Mutating an antibody Fv against a GIY-YIG domain protein

The target, a GIY-YIG domain-containing protein from the Patescibacteria group, possibly one domain of a longer chain: MYFVYMIKNDFDKLYVGITEDLKNRLFYHNSKMGAEFTKGKAKFSMVFSEEYDTLMEARKREIQIKKWRRDKKEKLIDLYNKNISTKLSKHVDE

The starting antibody Fv, with its heavy and light variable domains: VH: EVQLQQSGAELVKPGASVKISCKASGYIFTFFTMNWVKQSRGKSLEWIGYINPYSGSTNYNQRFKGKATLTVDKSSSTAYIQLNSLTSEDSAVYYCARVDDPLSFAMAYWGQGTSVTVSS VL: DIVMTQTTSSLSASLGDRVTISCRASQDVFDYLNWYQQKPDGTVKLLLYYTSKLHSGVPSRFSGSGSGTDYSLTISNLEPEDIATYYCQQTFETPFTFGGGTKLEIK

In silico complex, binder last:
Amino acid sequence: MYFVYMIKNDFDKLYVGITEDLKNRLFYHNSKMGAEFTKGKAKFSMVFSEEYDTLMEARKREIQIKKWRRDKKEKLIDLYNKNISTKLSKHVDE
Amino acid sequence: EVQLQQSGAELVKPGASVKISCKASGYIFTFFTMNWVKQSRGKSLEWIGYINPYSGSTNYNQRFKGKATLTVDKSSSTAYIQLNSLTSEDSAVYYCARVDDPLSFAMAYWGQGTSVTVSS
Amino acid sequence: DIVMTQTTSSLSASLGDRVTISCRASQDVFDYLNWYQQKPDGTVKLLLYYTSKLHSGVPSRFSGSGSGTDYSLTISNLEPEDIATYYCQQTFETPFTFGGGTKLEIK
């Protein structure tokens, strides 16, 4: 089971990734940025996730999302926050 | 510094089992997937599978299901591979390898390898 | 399974040469292609990941390129320490498969 996810920090930096465990991965990101977190006081939060059965499916989706402009990524995050399906292309249309 | 220290060489008889250890240090063990790779003499590298040390969940190359079992001990930061029902085809060097970037799954840190010789 | 093919099994070159090692995938691997160096003593090191990204501490004379099914590793200005076998690996989908390897010898 694989998750395609996005995390955002207090400086509005957005990262796209894949993981098998969202909580452990978020903790890793915040630990890896420990020195930067202390200096910049940045903290990542999980703002989007989608679940996939296979790595191939997750990778194809991650590649697609990474190519999008920021405004389209934000539209996906908005759908996610509203509990609207994010996997239907008609909702995001690209 | 990231280090992966594997247990020593094994000389075993056909039908036996062996368990190889990979002791990790220099990083938080549960953050990174551990892979196992086989290399028979004079041949290419072959991926056996990986284990997520946080959850204990595994992903195996189908060719090694029933042959290999991957486990971890979080308290000692050690990953294990057990090989069962050994035959001469299992004679190889076995490596543990930690990913660096979960996006690429690139194996940035490798153990020194453990030679297994199955004597006929 | 995705099959990775390195058609050149061994290669001879002179110090200072530029060498290119090829790797072909049986299907698109979307740049999830890594390169490893295995020294004669069995030591394995990551050189490049994600096609062209240089791993920390790897000399800049190593570079990677390619897309789709066709990828390559280029070593410029060969040095004696480059005597090794070079493996490509795809990590697009499990099982993560390796090429057959290309053994580089320096004349």
């Amino acid at each position: 089971m694989y998750f395609v996810y996005m995390i955002k920090n207090d400086f509005d930096k957005l990262y796209v990734g894949i993981t098998e465990d969202l909580k452990n991965r978020l903790f890793y990101h915040n630990s890896k940025m420990g020195a930067e977190f202390t200096k910049g006081k940045a903290k990542f939060s999980m703002v989007f996730s989608e679940e996939y059965d296979t790595l191939m499916e997750a990778r194809k989706r991650e590649i697609q999302i990474k190519k999008w402009r920021r405004d389209k990524k934000e539209k996906l995050i908005d759908l996610y926050n509203k509990n609207i399906s994010t996997k239907l292309s008609k909702h995001v249309d690209e | 510094e990231v280090q992966l220290q594997q247990s020593g060489a094994e000389l075993v008889k056909p039908g036996a089992s062996v368990k190889i250890s990979c002791k990790a240090s220099g990083y938080i063990f549960t953050f990174f997937t551990m892979n196992w790779v086989k290399q028979s003499r004079g041949k290419s590298l072959e991926w056996i599978g990986y284990i997520n040390p946080y959850s204990g969940s595994t992903n195996y190359n189908q060719r090694f299901k029933g042959k290999a079992t991957l486990t971890v001990d979080k308290s000692s930061s050690t990953a294990y591979i057990q090989l069962n029902s050994l035959t001469s085809e299992d004679s190889a060097v076995y490596y543990c390898a930690r990913v660096d970037d979960p996006l690429s799954f690139a194996m940035a840190y490798w153990g020194q390898g453990t030679s297994v010789t199955v004597s006929s | 399974d995705i099959v990775m093919t390195q058609t050149t099994s061994s290669l001879s070159a002179s110090l200072g040469d530029r060498v290119t090692i090829s790797c072909r995938a049986s299907q698109d691997v979307f740049d999830y292609l890594n390169w490893y160096q295995q020294k004669p003593d069995g030591t394995v090191k990551l050189l490049l990941y994600y096609t062209s990204k240089l791993h920390s501490g790897v000399p800049s004379r190593f570079s990677g390129s390619g897309s789709g099914t066709d990828y390559s590793l280029t070593i410029s200005n060969l040095e004696p320490e480059d005597i090794a076998t070079y493996y490509c690996q795809q990590t697009f989908e499990t099982p993560f498969t390796f090429g057959g390897g290309t053994k580089l010898e320096i004349k």

The site is largely helical. One stretch of the target presents Asn24, Arg25, Phe27, Tyr28 and Ser31, and another presents Leu55, Met56, Arg59, Lys60, Glu62, Ile63 and Lys66. Strands contribute Tyr2, Tyr5, Tyr15, Gly17 and Ile18, and a loop adds Glu20 and Asp21. At the start, heavy CDR-H1 and CDR-H2 cover the first stretch and the loop, the light chain covers the second, and CDR-H3 reaches both.

All structures and binding outcomes here are computed predictions, and none comes from an assay. Numbering runs sequentially along each chain, without an antibody scheme. Antibody residues are marked heavy or light, and unmarked ones belong to the target. Each candidate is compared with the parent sequence, meaning the best design up to that point.

The first candidate carries light E93Y. In CDR-L3, light Glu93 rests against the target's Leu55 and Met56 and hydrogen bonds to the Met56 backbone. The mutation is predicted to weaken binding greatly. No reliable pose emerges, so there are no new contacts to read. A bulky ring may be hard to fit against this part of the helix, but that is a guess.

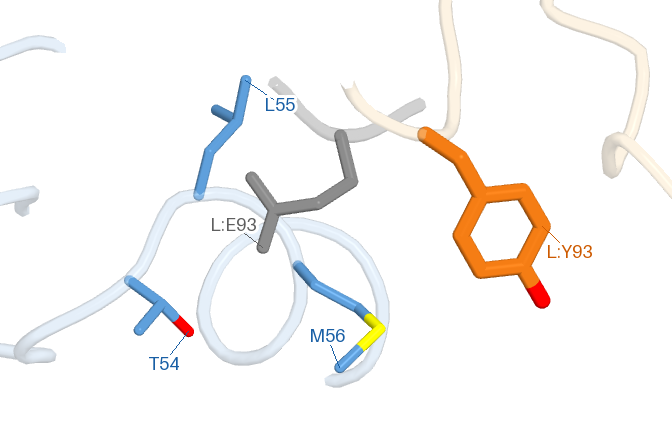
Light E93Y is shown near Thr54, Leu55 and Met56, with the old side chain in gray, the new one in orange and the target's residues in blue. The close-ups each come from a single predicted structure, whose polar contacts are dashed; the text goes by what most predictions agree on, which may be fewer bonds.

The next candidate combines heavy L103D with light E93D. Heavy Leu103, in CDR-H3, lies against Gly17 and makes a backbone hydrogen bond to Arg59, while light Glu93 sits on Leu55 and Met56. This is a better predicted binder, and it becomes the parent sequence. Heavy Asp103 keeps the backbone bond, adds a hydrogen bond to the Ile18 backbone and forms salt bridges with Arg59 and Lys66, though it comes close to the like charge of Glu62. Light Asp93 stays against Met56. Elsewhere, heavy Asp101 pairs with Arg25, and heavy Phe31 slips off Ser31. A carboxylate plausibly suits these basic surroundings better than leucine does, but the two mutations arrive together and neither can be credited alone.

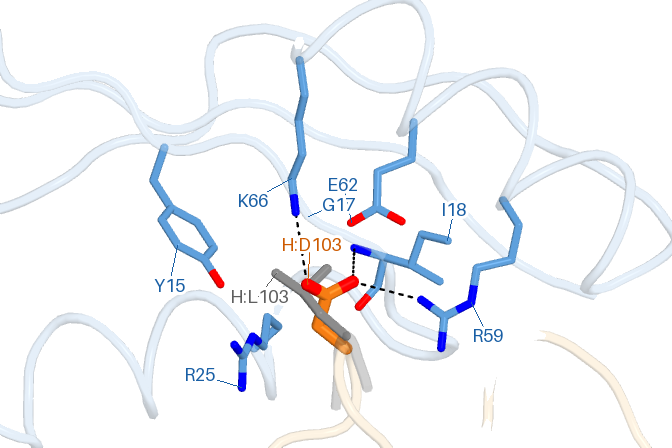
Heavy L103D is shown with the target's Tyr15, Gly17, Ile18, Arg25, Arg59, Glu62 and Lys66.

Heavy F31M changes a CDR-H1 ring that now lies against Asn24 and Phe27. Predicted binding is essentially unchanged, and the parent sequence stays. The methionine contacts Phe27 and Tyr28 and makes a backbone hydrogen bond to Asn24. A flexible nonpolar chain seems able to cover this aromatic patch about as well as a ring.

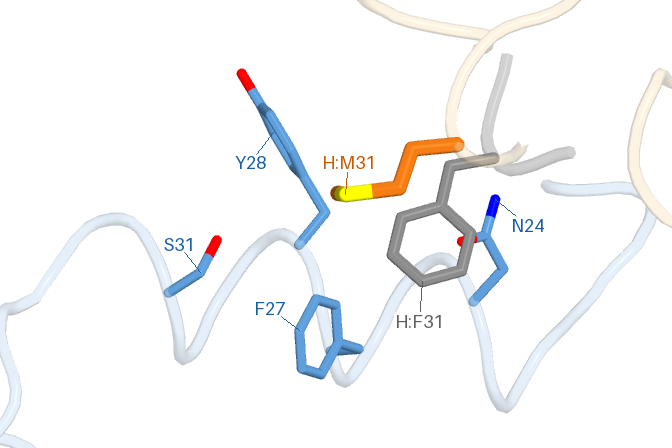
Heavy F31M is shown beside the target's Asn24, Phe27, Tyr28 and Ser31.

In CDR-L3, light T94V replaces a threonine that only grazes Leu55. The candidate is neither a better nor a poorer predicted binder, and it is not kept. Valine is just as distant from Leu55, so exchanging a hydroxyl for a methyl probably alters little that the target can feel.

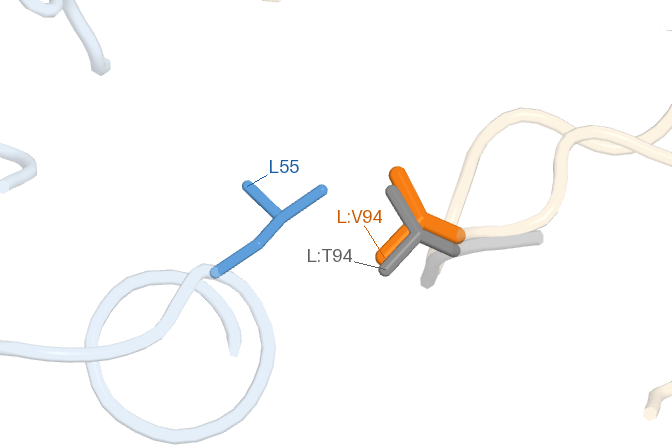
Light T94V is shown with the target's Leu55.

Light D93S removes the charge from a side chain resting on Met56. This leaves predicted binding about where it was, and the aspartate stays. Serine makes the same contact. Taken with the tyrosine result, this suggests that size matters more than charge at light position 93.

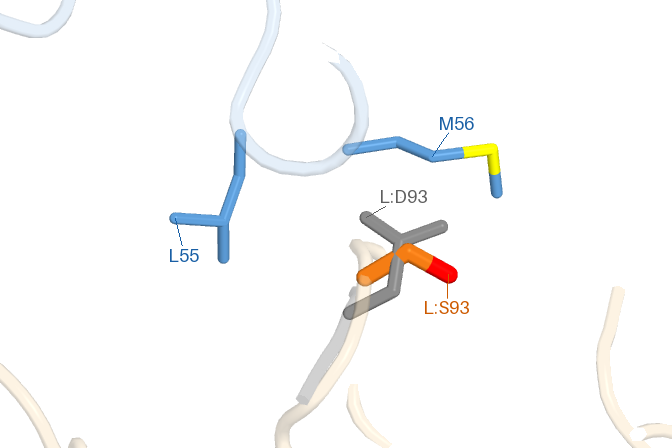
Light D93S is shown next to the target's Leu55 and Met56.

The following candidate has light Y32I, in CDR-L1. The tyrosine lies across Arg59 and Ile63 and hydrogen bonds to Glu62. The mutation is predicted to strengthen binding, and it passes into the parent sequence. Isoleucine retains the Arg59 contact and gives up the bond to Glu62. Meanwhile heavy Asp103 trades its salt bridges with Arg59 and Lys66 for one with Arg25, heavy Ser104 gains a backbone hydrogen bond to Arg59, and heavy Phe31 returns to Ser31. Since the mutated residue itself loses contacts, the benefit is probably indirect, with a smaller side chain letting CDR-H3 settle differently.

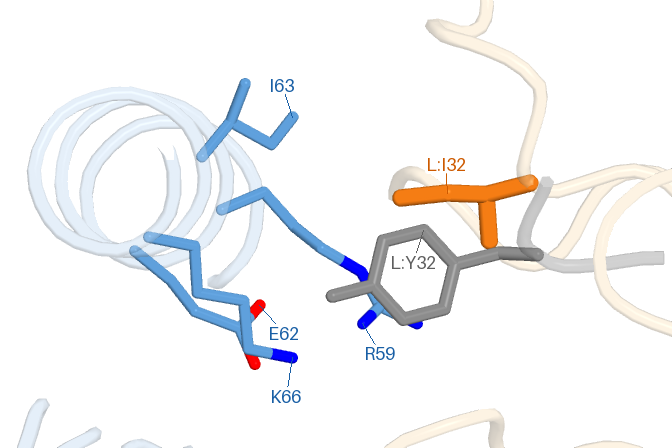
Light Y32I is shown with the target's Arg59, Glu62, Ile63 and Lys66.

Heavy F31Y adds a hydroxyl to the ring that covers Phe27, Tyr28 and Ser31. The result is a poorer predicted binder and is dropped. Tyrosine touches the same residues, so the contacts do not explain the loss. One possibility is that the hydroxyl is partly shielded from water without finding a partner.

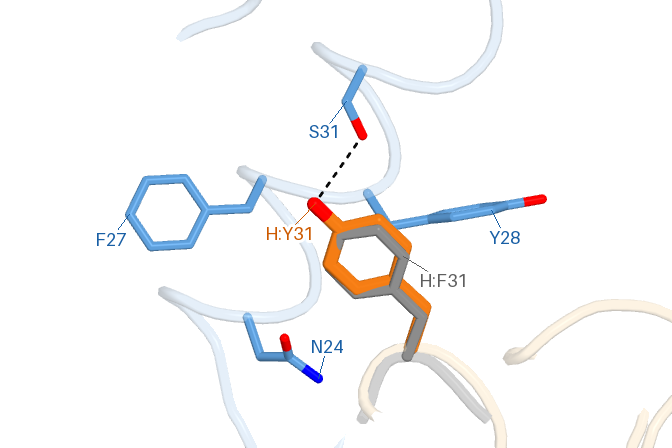
Heavy F31Y is shown against the target's Asn24, Phe27, Tyr28 and Ser31.

Heavy F31I puts a branched aliphatic side chain in place of that same ring on Phe27, Tyr28 and Ser31. Here the prediction is for much weaker binding, so phenylalanine stays. Isoleucine reaches Phe27 and Tyr28 but misses Ser31, while heavy Tyr54 leaves Asp21 and heavy Ser104 loses its bond to Arg59. Methionine was tolerated in an earlier parent sequence without touching Ser31, so neither that contact nor aromaticity looks essential. More likely, a short side chain that branches near the backbone fits badly and disturbs the neighbouring loops.

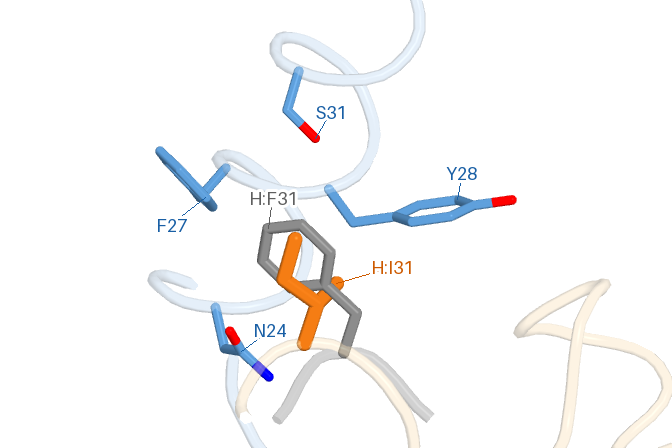
Heavy F31I is shown with the target's Asn24, Phe27, Tyr28 and Ser31.

In CDR-H2, heavy Y54F takes the hydroxyl off a ring that leans on Asp21 and Asn24. Binding is predicted to stay much the same, and the parent sequence is retained. Phenylalanine keeps both contacts, which suggests that the ring does the work here.

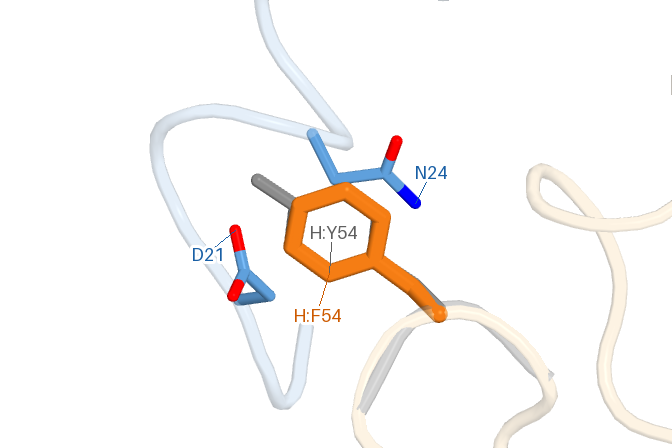
Heavy Y54F is shown beside the target's Asp21 and Asn24.

Heavy P102Q replaces a CDR-H3 proline that sits against Arg25 and Tyr28. This candidate is a better predicted binder and takes over as the parent sequence. The glutamine itself only brushes Tyr15 and Arg25. Its neighbour heavy Asp101, however, now makes a backbone hydrogen bond to Arg25 and both contacts and hydrogen bonds to Tyr28, and heavy Asp103 is no longer close to Glu62. Proline restricts the backbone, and removing it probably lets the flanking aspartates find better positions.

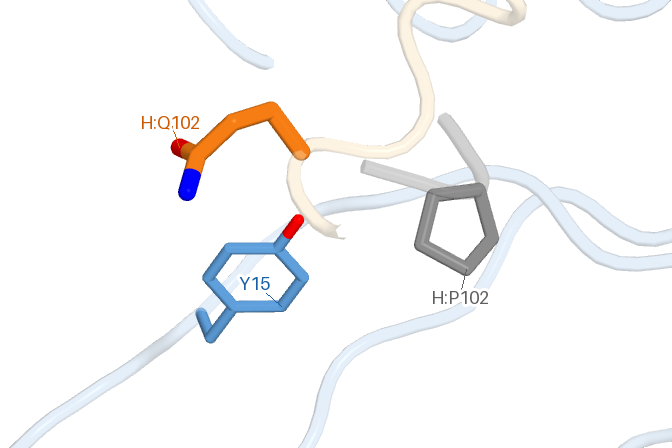
Heavy P102Q is shown near the target's Tyr15, with the old binder laid onto the new pose.

Light T91K alters a CDR-L3 residue whose contact is a backbone hydrogen bond to Arg59. It makes a far poorer predicted binder and is discarded. The backbone bond survives, and heavy Phe105 gains a contact with Arg59. But heavy Asp103 loses its salt bridge with Arg25 and the hydrogen bonds it makes in the parent sequence to Tyr5 and the Ile18 backbone. A long, positive side chain near Arg59 may repel the target or draw that aspartate away from its partners.

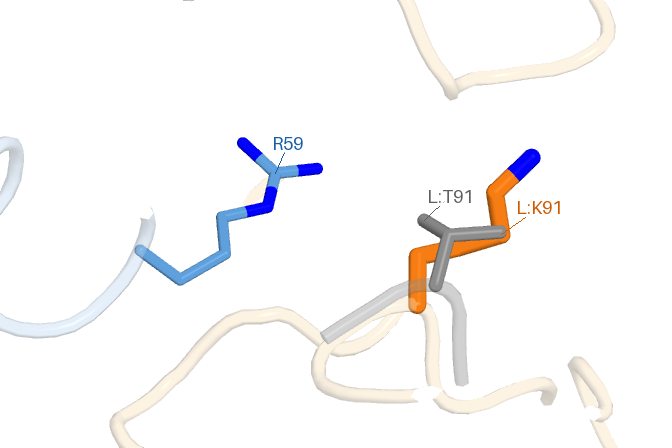
Light T91K is shown with the target's Arg59.

Heavy S104Q lengthens a CDR-H3 residue that also bonds to Arg59 through its backbone. The mutation is predicted to weaken binding, and serine is kept. Locally the glutamine looks well placed, lying against Arg25 and hydrogen bonding to it, to Thr19 and to the Ile18 backbone. Heavy Phe105 also picks up Tyr2 and Arg59. Yet heavy Asp103, though it regains a salt bridge with Arg59, loses Tyr5, Tyr15 and Gly17. The new contacts apparently do not repay the cost of moving the aspartate off the strands.

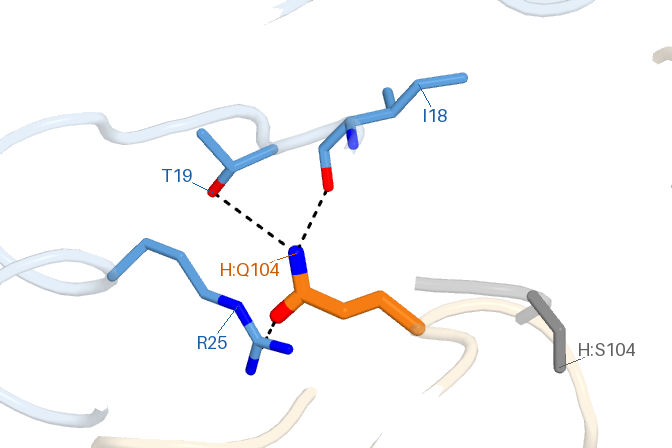
Heavy S104Q is shown with the target's Ile18, Thr19 and Arg25, the old binder being laid onto the new pose.

Another candidate pairs heavy Q102D with light I32Y. Heavy Gln102 makes only glancing contact with Tyr15 and Arg25, and light Ile32 now rests on Arg59 and Ile63. Together they give a poorer predicted binder, and neither is carried forward. Heavy Asp102 hydrogen bonds to Thr19 and lies against Arg25, light Tyr32 recovers its bond to Glu62, and light Phe92 gains a backbone bond to Arg59. Against that, heavy Asp101 lets go of Tyr28, and heavy Asp103 loses Tyr5 and again approaches Glu62. The loss fits the earlier preference for isoleucine at light position 32, although a run of three aspartates in CDR-H3 could also be responsible.

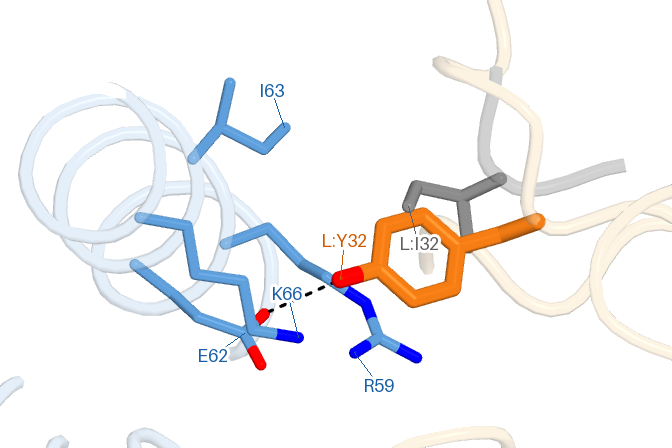
Light I32Y is shown with the target's Arg59, Glu62, Ile63 and Lys66.

Heavy Y50R changes a CDR-H2 tyrosine that lies against Glu20 and hydrogen bonds to both Glu20 and Tyr2. Predicted binding weakens sharply, and the parent sequence stands. Arginine might be expected to pair with Glu20, but it bonds only to Tyr2. Heavy Asn59 loses its own bond to Tyr2, and heavy Asp103 loses Tyr5 and Tyr15. New CDR-H3 contacts with Arg59, Ile18 and Tyr2 evidently do not compensate. The rigid tyrosine ring probably holds a polar group exactly where this site needs one, which a flexible chain cannot easily do.

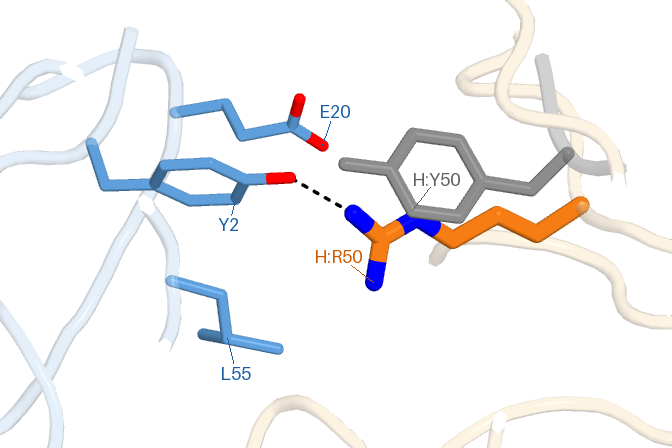
Heavy Y50R is shown with the target's Tyr2, Glu20 and Leu55.

In CDR-L1, light F30I replaces a ring that rests on Ile63. There is no real change in predicted binding, and the mutation is not adopted. Isoleucine also reaches Ile63, so a modest nonpolar contact seems sufficient.

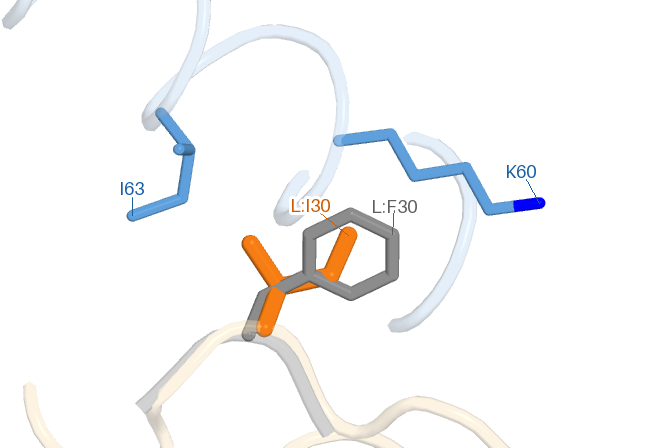
Light F30I is shown near the target's Lys60 and Ile63.

Light F30W enlarges that same ring on Ile63. The candidate comes out about level with the parent sequence in predicted binding, so phenylalanine remains. Tryptophan keeps Ile63 and extends to Lys60, to no evident benefit. The position appears to have room for hydrophobic side chains of quite different sizes.

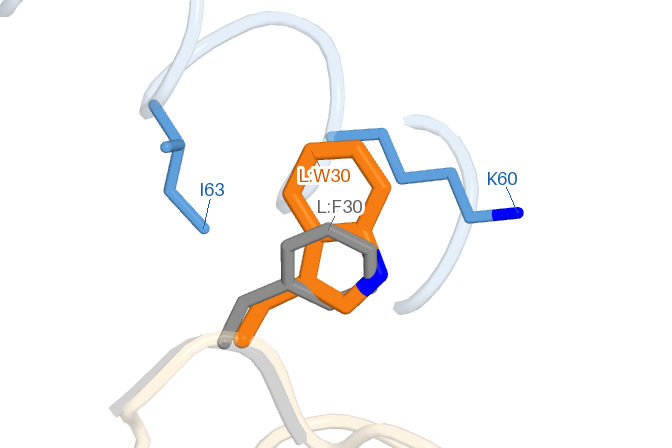
Light F30W is shown near the target's Lys60 and Ile63.

Heavy Y50L and light F92Y come together in the next candidate. Heavy Tyr50 bonds to Tyr2 and Glu20, and light Phe92, in CDR-L3, spreads over Met56, Arg59 and Lys60. The pair is predicted to weaken binding severely and is rejected. Leucine hardly reaches Glu20 and cannot make the tyrosine's hydrogen bonds, and heavy Asn59 again loses Tyr2. Light Tyr92 keeps Met56 and Arg59 but exchanges Lys60 for Ile63, while heavy Phe31 gains Asn24 and heavy Phe105 gains Tyr2. Given the arginine result, losing heavy Tyr50 is the likelier cause, though the light mutation may contribute.

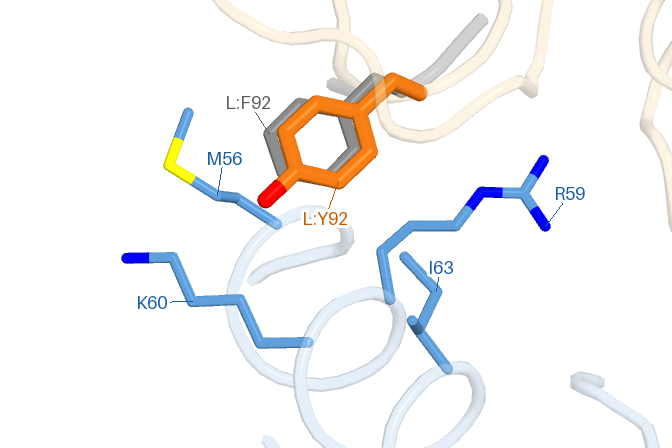
Light F92Y is shown with the target's Met56, Arg59, Lys60 and Ile63.

Heavy Y50L is also combined with heavy S104D, changing both the tyrosine that bonds to Tyr2 and Glu20 and the serine whose backbone bonds to Arg59. This is a much poorer predicted binder, and the parent sequence is kept. The whole pose shifts. Heavy Leu50 moves onto Leu55, and heavy Asp104 forms a salt bridge with Arg25 but lies close to Glu62. CDR-H1 and CDR-H2 find new hydrogen bonds to Arg25, Glu20 and Asp21, while heavy Thr30 loses Asn24, heavy Asn59 loses Tyr2 and heavy Asp101 loses its backbone bond to Arg25. The blame cannot be divided, since both positions also fare badly when changed alone to other residues.

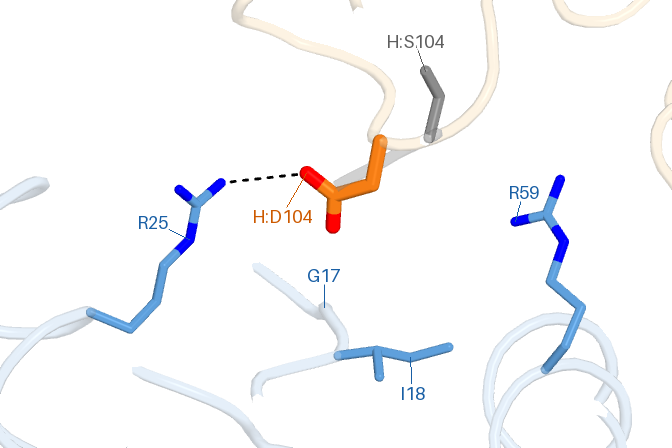
Heavy S104D is shown with the target's Gly17, Ile18, Arg25 and Arg59.

The best design overall carries heavy L103D and P102Q with light E93D and Y32I. It is a far better predicted binder than the starting Fv, and its interface is modelled with confidence.

Its sequence is: VH: EVQLQQSGAELVKPGASVKISCKASGYIFTFFTMNWVKQSRGKSLEWIGYINPYSGSTNYNQRFKGKATLTVDKSSSTAYIQLNSLTSEDSAVYYCARVDDQDSFAMAYWGQGTSVTVSS VL: DIVMTQTTSSLSASLGDRVTISCRASQDVFDILNWYQQKPDGTVKLLLYYTSKLHSGVPSRFSGSGSGTDYSLTISNLEPEDIATYYCQQTFDTPFTFGGGTKLEIK

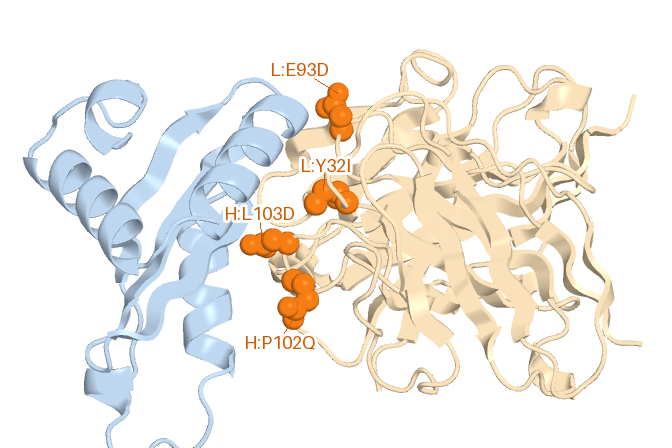
The whole final complex is shown with the target in pale blue, the binder in pale orange and the side chains that differ from the start as orange spheres.

For this target, the predictions favor an acidic CDR-H3 with precisely placed charges. Heavy Asp103 lies against Gly17, pairs with Arg25 and hydrogen bonds to Tyr5, Tyr15 and the Ile18 backbone, while heavy Asp101 engages Arg25 and Tyr28. Glutamine between them does better than proline, and a small serine suits heavy position 104. Arg59 is held by the backbones of heavy Asp103, heavy Ser104 and light Thr91.

Around that centre, the predictions favor tyrosine at heavy position 50, bonding to Tyr2 and Glu20 with support from heavy Asn59. Heavy position 31 wants phenylalanine, or perhaps methionine, against Phe27 and Tyr28. The second helical stretch is covered mainly by nonpolar side chains, with isoleucine preferred to tyrosine at light position 32, light Phe92 over Met56, Arg59 and Lys60, and heavy Phe105 and light Phe96 on Leu55. Light position 93 takes a small residue such as aspartate or serine, and there is some freedom at light positions 30 and 94 and heavy position 54.

The predictions argue against replacing heavy Tyr50, and against tyrosine or isoleucine at heavy position 31, lysine at light position 91 and tyrosine at light position 93. Extra acid in CDR-H3 is suspect, though it was only tried alongside other mutations. Above all, a new contact is expected to be a poor trade if it pulls heavy Asp103 away from the target's strands.